# A nanobody against a sulfur carrier's tail and flank

The most distinctive residue at this site is the target's last, a glycine that ends a double-glycine tail. The target is a bacterial molybdopterin synthase sulfur carrier subunit, and the binder is a nanobody, numbered sequentially along its chain. Every structure and outcome here is computed, and nothing was measured.

Target: MAVTVKFLSAFQDLTQSKKLFFVEKERLGQIIDELEIQIPGLKGRLINSDGKIHPAYQVIHIKGDIQELCKTLDCPIGDGEEIVIIPLISGG

Starting nanobody: QVQLQESGGGLVQAGGSLRLSCAASGNIRNIDYEGWYRQAPGKERELVAGIIEGVLTIYADSVKGRFTISRDNAKNTVYLQMNSLKPEDTAVYYCAVLQILDLRTGPYYVYWGQGTQVTVSS

Here is the predicted structure of the unmutated complex.
Amino acid sequence: MAVTVKFLSAFQDLTQSKKLFFVEKERLGQIIDELEIQIPGLKGRLINSDGKIHPAYQVIHIKGDIQELCKTLDCPIGDGEEIVIIPLISGG
Amino acid sequence: QVQLQESGGGLVQAGGSLRLSCAASGNIRNIDYEGWYRQAPGKERELVAGIIEGVLTIYADSVKGRFTISRDNAKNTVYLQMNSLKPEDTAVYYCAVLQILDLRTGPYYVYWGQGTQVTVSS
Repeated sequence: MAVTVKFLSAFQDLTQSKKLFFVEKERLGQIIDELEIQIPGLKGRLINSDGKIHPAYQVIHIKGDIQELCKTLDCPIGDGEEIVIIPLISGG
Repeated sequence: QVQLQESGGGLVQAGGSLRLSCAASGNIRNIDYEGWYRQAPGKERELVAGIIEGVLTIYADSVKGRFTISRDNAKNTVYLQMNSLKPEDTAVYYCAVLQILDLRTGPYYVYWGQGTQVTVSS
């Protein structure tokens, strides 16, 4: 089973309008590394030079009815769970 | 452009309720995300509640069961119903809206309101 990554329409230029990706990894940083292979440039947008999530983005971890903010790349994401990435400043 | 106007803040006793409103005006189209955030003195701005693509509501753990986000599509207004208020909820509350201008290639814009003060006395 895999983690579902949902991209909002704000990212459709990078994702070529694909909104859902499935990744077999357990930590946010690993998920982003795997997605970078399919979406070149994603990691550079989401991760700043010190290896932390860029403050212009918010990563929401969804576990059924529970929602949590992922603050670090070590955030554990379980099988069948989702993440959503939300930009907090203008871009594109 | 989109302009956001928050209202509904004020002073309330612990255990009380307030309803915040975020009225959007201007060129309102293709809203991907709407959210409420708060910032207390000396703290970073934090998520309170959000609506993803008009359907999925999300809440910070600290407000679950007490706060409810909703929207009135006809009025382009997002509400935050705040019940069982605690002194810890004291903060300036901001609304934010993510808009996609061009669905194919488009720039996206994030608009923020100016904030409304909520003060909860013990």

Each mutant is made from, and compared with, the best design so far: the incumbent.

## The three binding loops

Are I52->K and L103->I worth making in the binder? Prediction: probably not, as binding falls sharply. I52, in CDR2, lies against the target's V84 and I86, while the backbone of L103, in CDR3, hydrogen-bonds to target Q12. The mutant has no reliable pose. A charge on that greasy patch is a plausible cause, though the edits cannot be separated.

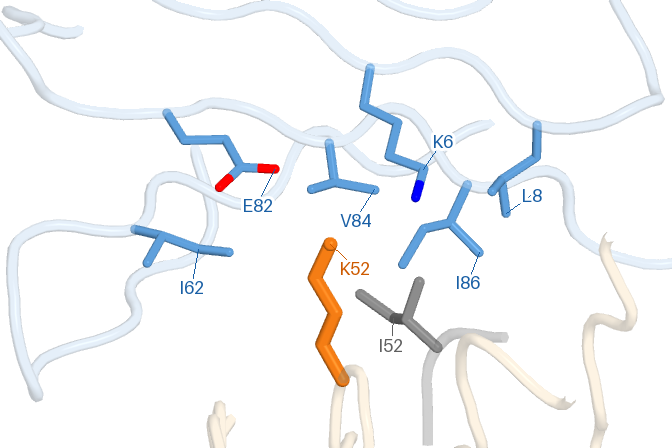
I52->K near target V84 and I86, with the old side chain gray, the new one orange and target residues blue. These views use one predicted model apiece and draw its polar contacts as dashes; only those that persist from model to model count as bonds in the text.

Does binding get better or worse with D32->E? Prediction: better, most likely. In CDR1, the aspartate hydrogen-bonds to the backbone of target S9 and A10. Glutamate keeps the S9 backbone bond and trades the other for a second bond to S9, perhaps because its extra carbon places the acid better. E32 is carried forward.

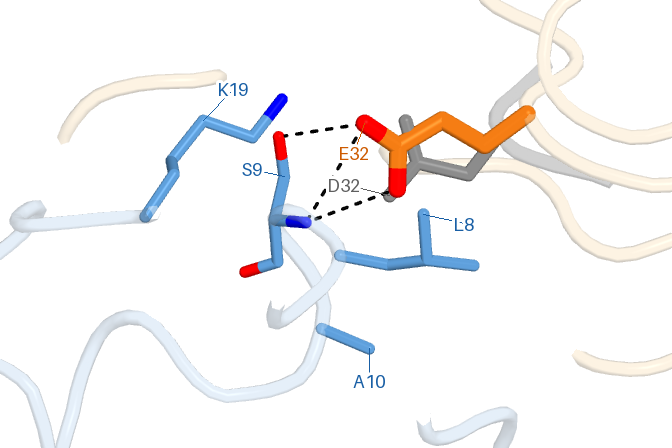
D32->E beside target L8, S9, A10 and K19.

Which binds more strongly, the incumbent or a mutant with E32->Q and Y108->A? Prediction: the incumbent, by far. Binder Y108 covers target A10, P87 and the tail from S90 to G92. Alanine removes that ring while glutamine neutralizes position 32, and no dependable pose remains. Either loss could be responsible.

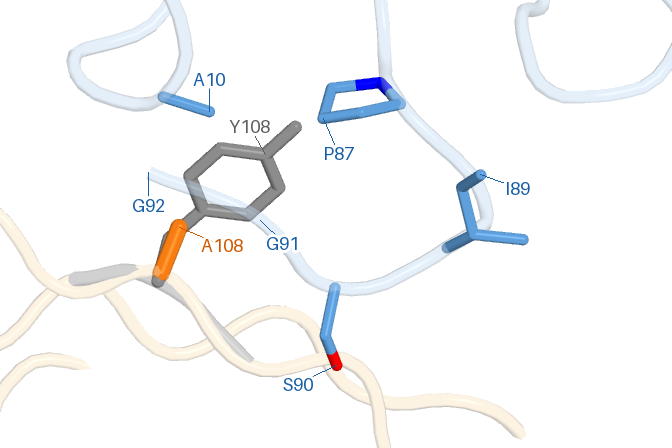
Y108->A laid onto the earlier design's pose, near target A10, P87 and the tail.

## CDR2 and the CDR3 turn

What about I58->T with G106->F: worth it? Prediction: probably not, with a large drop in binding. Binder I58 rests on target I60 and Q67, and binder G106 grazes target Q12. The mutant cannot be placed with confidence, so contacts cannot tell us which edit matters.

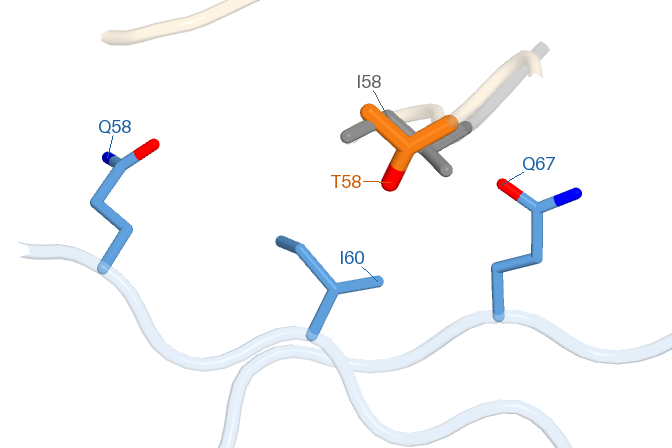
I58->T beside target Q58, I60 and Q67.

Do L56->K and P107->E help or hurt? Prediction: they most likely help. Binder L56 only brushes target I62 and Q67. Lysine lies along both and hydrogen-bonds to the backbone of target G64, a natural use of its long stem and polar tip. Binder P107 skims the tail, whereas glutamate makes no lasting contact. The lysine looks the likelier contributor but is not isolated, and both edits stay.

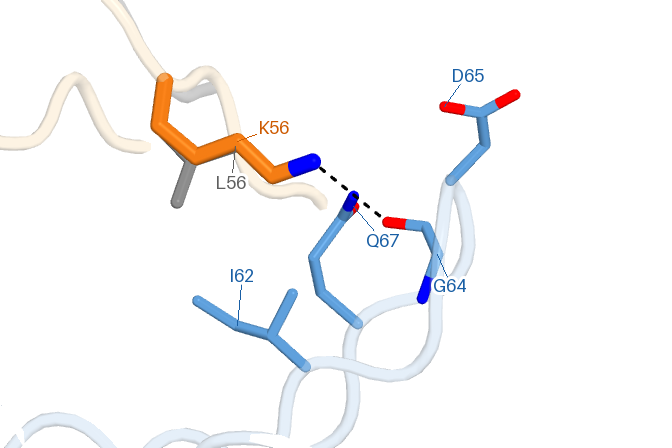
L56->K among target I62, G64, D65 and Q67.

## CDR3 between the helix and the tail

How does G106->S with V110->M rank against the incumbent? Prediction: the incumbent is stronger. The serine adds hydrogen bonds to the backbone of target Q12 and D13, but binder T105 loses its backbone bond to D13. Methionine keeps the valine's hold on target L88 and I89 and its backbone bond to S90, yet no longer packs against S90. New hydrogen bonds need not mean a net gain.

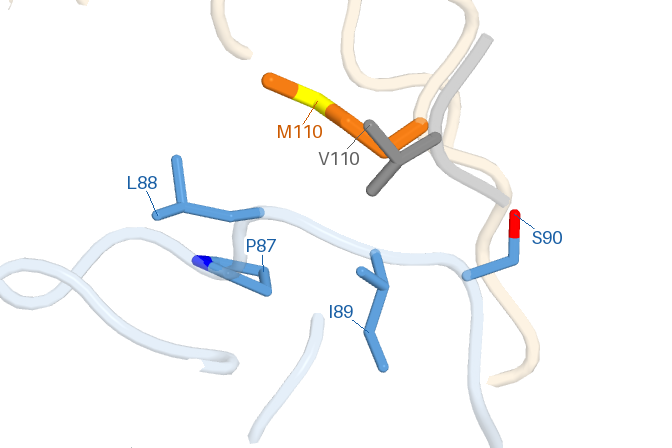
V110->M beside target P87, L88, I89 and S90.

Is R104->H with G106->N worthwhile? Prediction: probably not, as binding declines. Histidine, like the arginine, hardly reaches target Q12. Asparagine gains contact with target D13 and G92, while binder T105 again lets go of D13. A side chain at 106 may reshape the loop unfavorably.

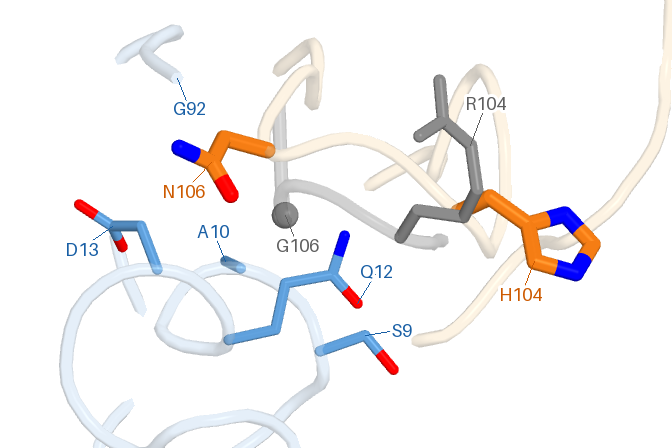
G106->N and R104->H near target Q12, D13 and G92.

Better or worse with G106->K and Y108->T? Prediction: much worse. The lysine leans on target Q12. The threonine touches target S9 and A10 but abandons the tyrosine's contacts with P87, S90 and G91, and binder I100 loses A10. Uncovering the tail is a plausible cost, although position 106 changes too.

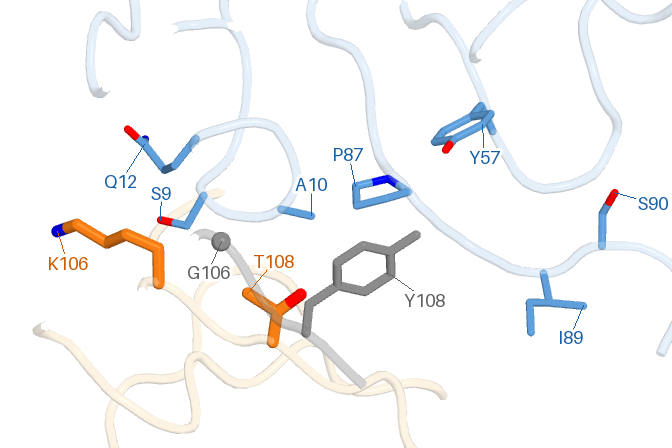
Y108->T and G106->K near target A10, Q12, P87 and S90.

## The strand around target Q67

Which is stronger, the incumbent or I58->T alone? Prediction: the mutant. Threonine shifts from target I60 to I62 and adds a hydrogen bond to target Q67. Binder L47 settles onto I60 and Q67, and the backbone of binder V48 bonds to Q67. A smaller, polar side chain seems to let the framework draw closer. T58 is kept, and its earlier partner, G106->F, falls under suspicion.

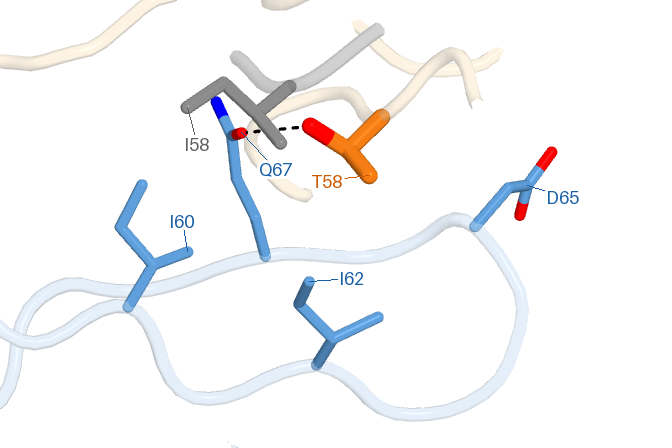
I58->T beside target I60, I62, D65 and Q67.

Is it worth combining T58->I with I100->V? Prediction: probably not, since binding weakens. Isoleucine returns to target I60, and the hydrogen bond to Q67 disappears along with the contacts of binder L47 and V48. The shorter valine keeps target S9 but loses A10. Undoing the previous gain may be explanation enough.

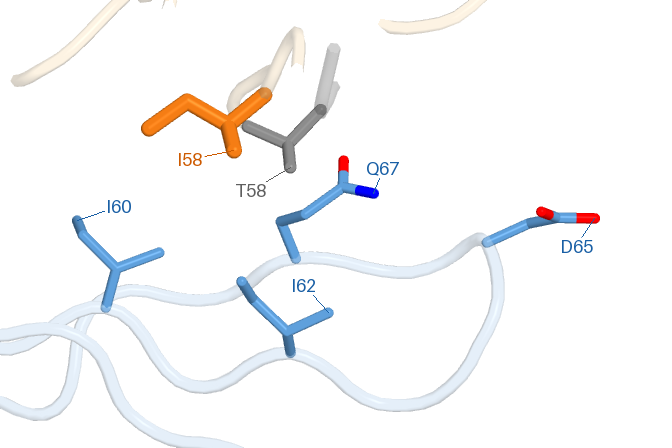
T58->I beside target I60, I62, D65 and Q67.

## The rim of the interface

Does G106->F by itself raise or lower binding? Prediction: it lowers it greatly. The ring packs against target Q12 and D13, where glycine only skims S9, A10 and Q12, so contacts do not explain the fall. Glycine allows backbone angles that other residues resist, and this loop may need them.

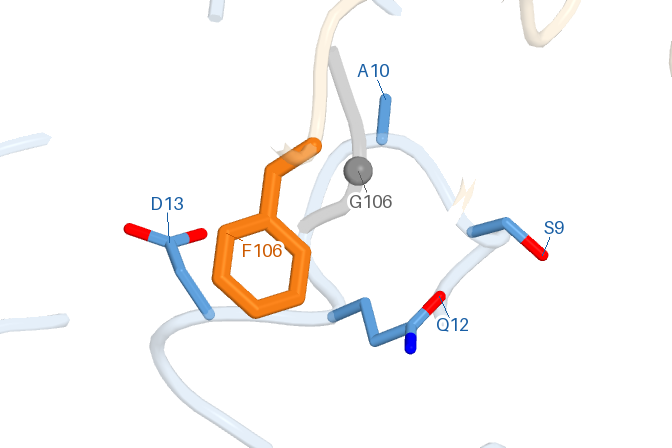
G106->F near target S9, A10, Q12 and D13.

Where do E32->V and Y108->M together rank? Prediction: far below the incumbent. Valine's side chain cannot hydrogen-bond to target S9, and methionine offers no flat ring to target P87 and the tail. No trustworthy pose emerges, and the blame cannot be divided.

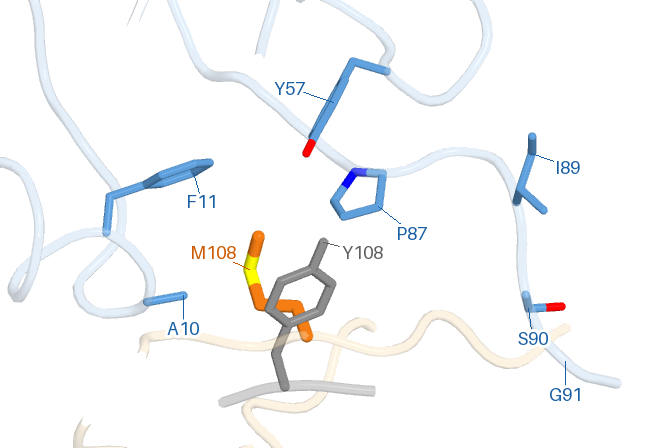
Y108->M near target A10, P87, S90 and G91.

Would G50->K with G106->A pay off? Prediction: probably not, with a steep loss of binding. Binder G50 just touches target Q67, and binder G106 sits by target Q12. With both replaced, the pose is uncertain. Lysine may crowd the interface, or even a methyl may disturb CDR3.

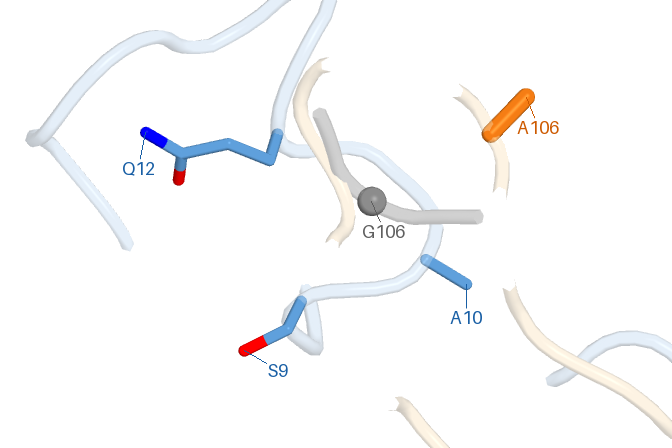
G106->A laid onto the earlier design's pose, near target S9, A10 and Q12.

Is binding better or worse with R29->D? Prediction: most likely neither. This CDR1 position has no lasting target contact with either charge, which probably explains its tolerance. The incumbent stays.

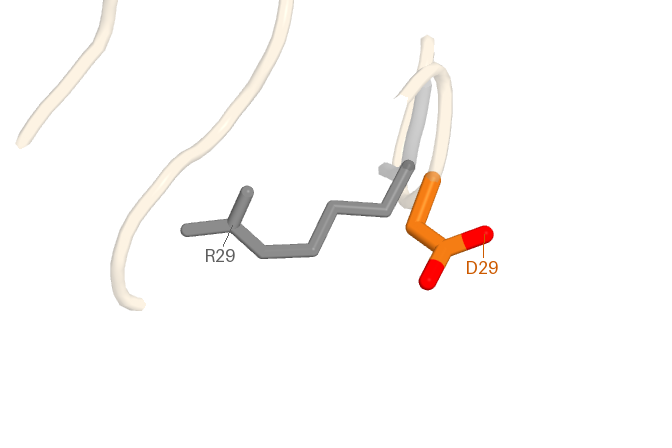
R29->D, with no target residue close enough to draw.

## The CDR2 flank and the CDR3 stem

Which wins, the incumbent or K56->I with T58->V? Prediction: the incumbent binds more strongly. Both new side chains find greasy partners, target I62 and I60 respectively, but the hydrogen bonds to target G64 and Q67 vanish, as do the contacts of binder L47 and V48. Valine is nearly threonine's shape, which suggests the hydroxyl matters beyond size.

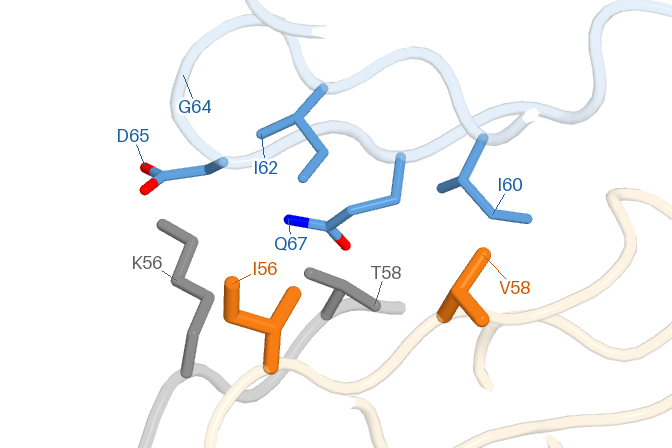
T58->V and K56->I near target I60, I62, G64 and Q67.

Are I100->L and V110->L worth trying? Prediction: probably not, as binding drops. L100 loses target A10, and L110 loses target P87. Both original residues branch close to the backbone, a shape that may fit these surfaces better.

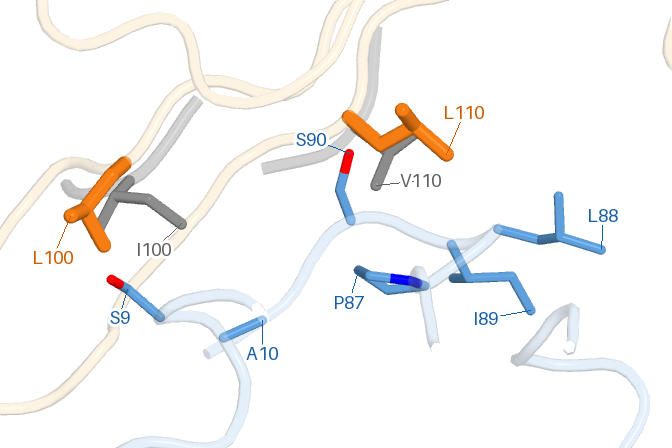
V110->L and I100->L near target S9, A10, P87 and L88.

Does binding improve or worsen with L103->Y and Y109->E? Prediction: it most likely improves. Tyrosine at 103 rests on target S9, which leucine only grazes. At 109, glutamate replaces packing against target S90 with a hydrogen bond, a good match for a serine, and binder V110 now packs there. Neither edit is tested alone, and both are kept.

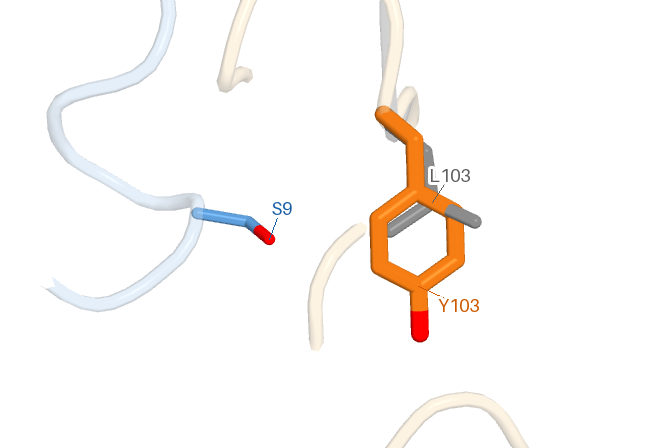
L103->Y beside target S9.

## The whole interface

The best design carries D32->E, L56->K, T58 from I58->T, L103->Y, P107->E and Y109->E. It has a confident modelled interface and is predicted to bind far better than the start.

Final nanobody: QVQLQESGGGLVQAGGSLRLSCAASGNIRNIEYEGWYRQAPGKERELVAGIIEGVKTTYADSVKGRFTISRDNAKNTVYLQMNSLKPEDTAVYYCAVLQILDYRTGEYEVYWGQGTQVTVSS

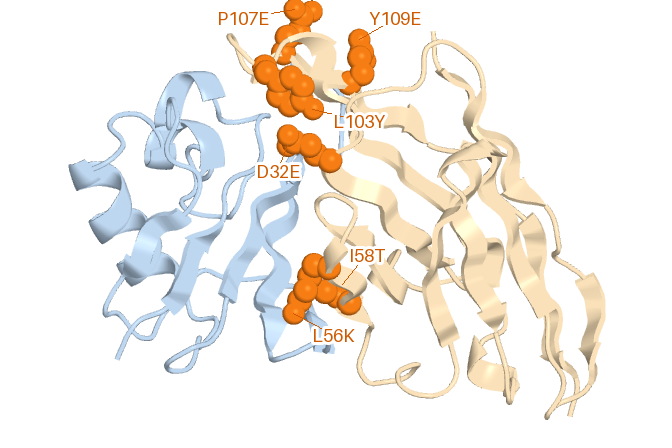
The final complex, target pale blue and binder pale orange, with side chains that differ from the start as orange spheres.

So what does this target want? Around its S9, the predictions favor a binder with glutamate at 32, isoleucine at 100 and tyrosine at 103, while binder E53 pairs with target K6 and K19. Along the target's P87 and tail, they favor an aromatic ring at binder position 108, an acid at 109 and a compact valine at 110. Near target G64 and Q67, they favor hydrogen bonders, lysine at 56 and threonine at 58, with binder L47 packed alongside.

The clearest thing to avoid is bulk at binder position 106, where every mutant lacking glycine is predicted to bind worse. Mutants with lysine at 50 or 52, or without the ring at 108, also fare badly, though that evidence comes only from paired edits.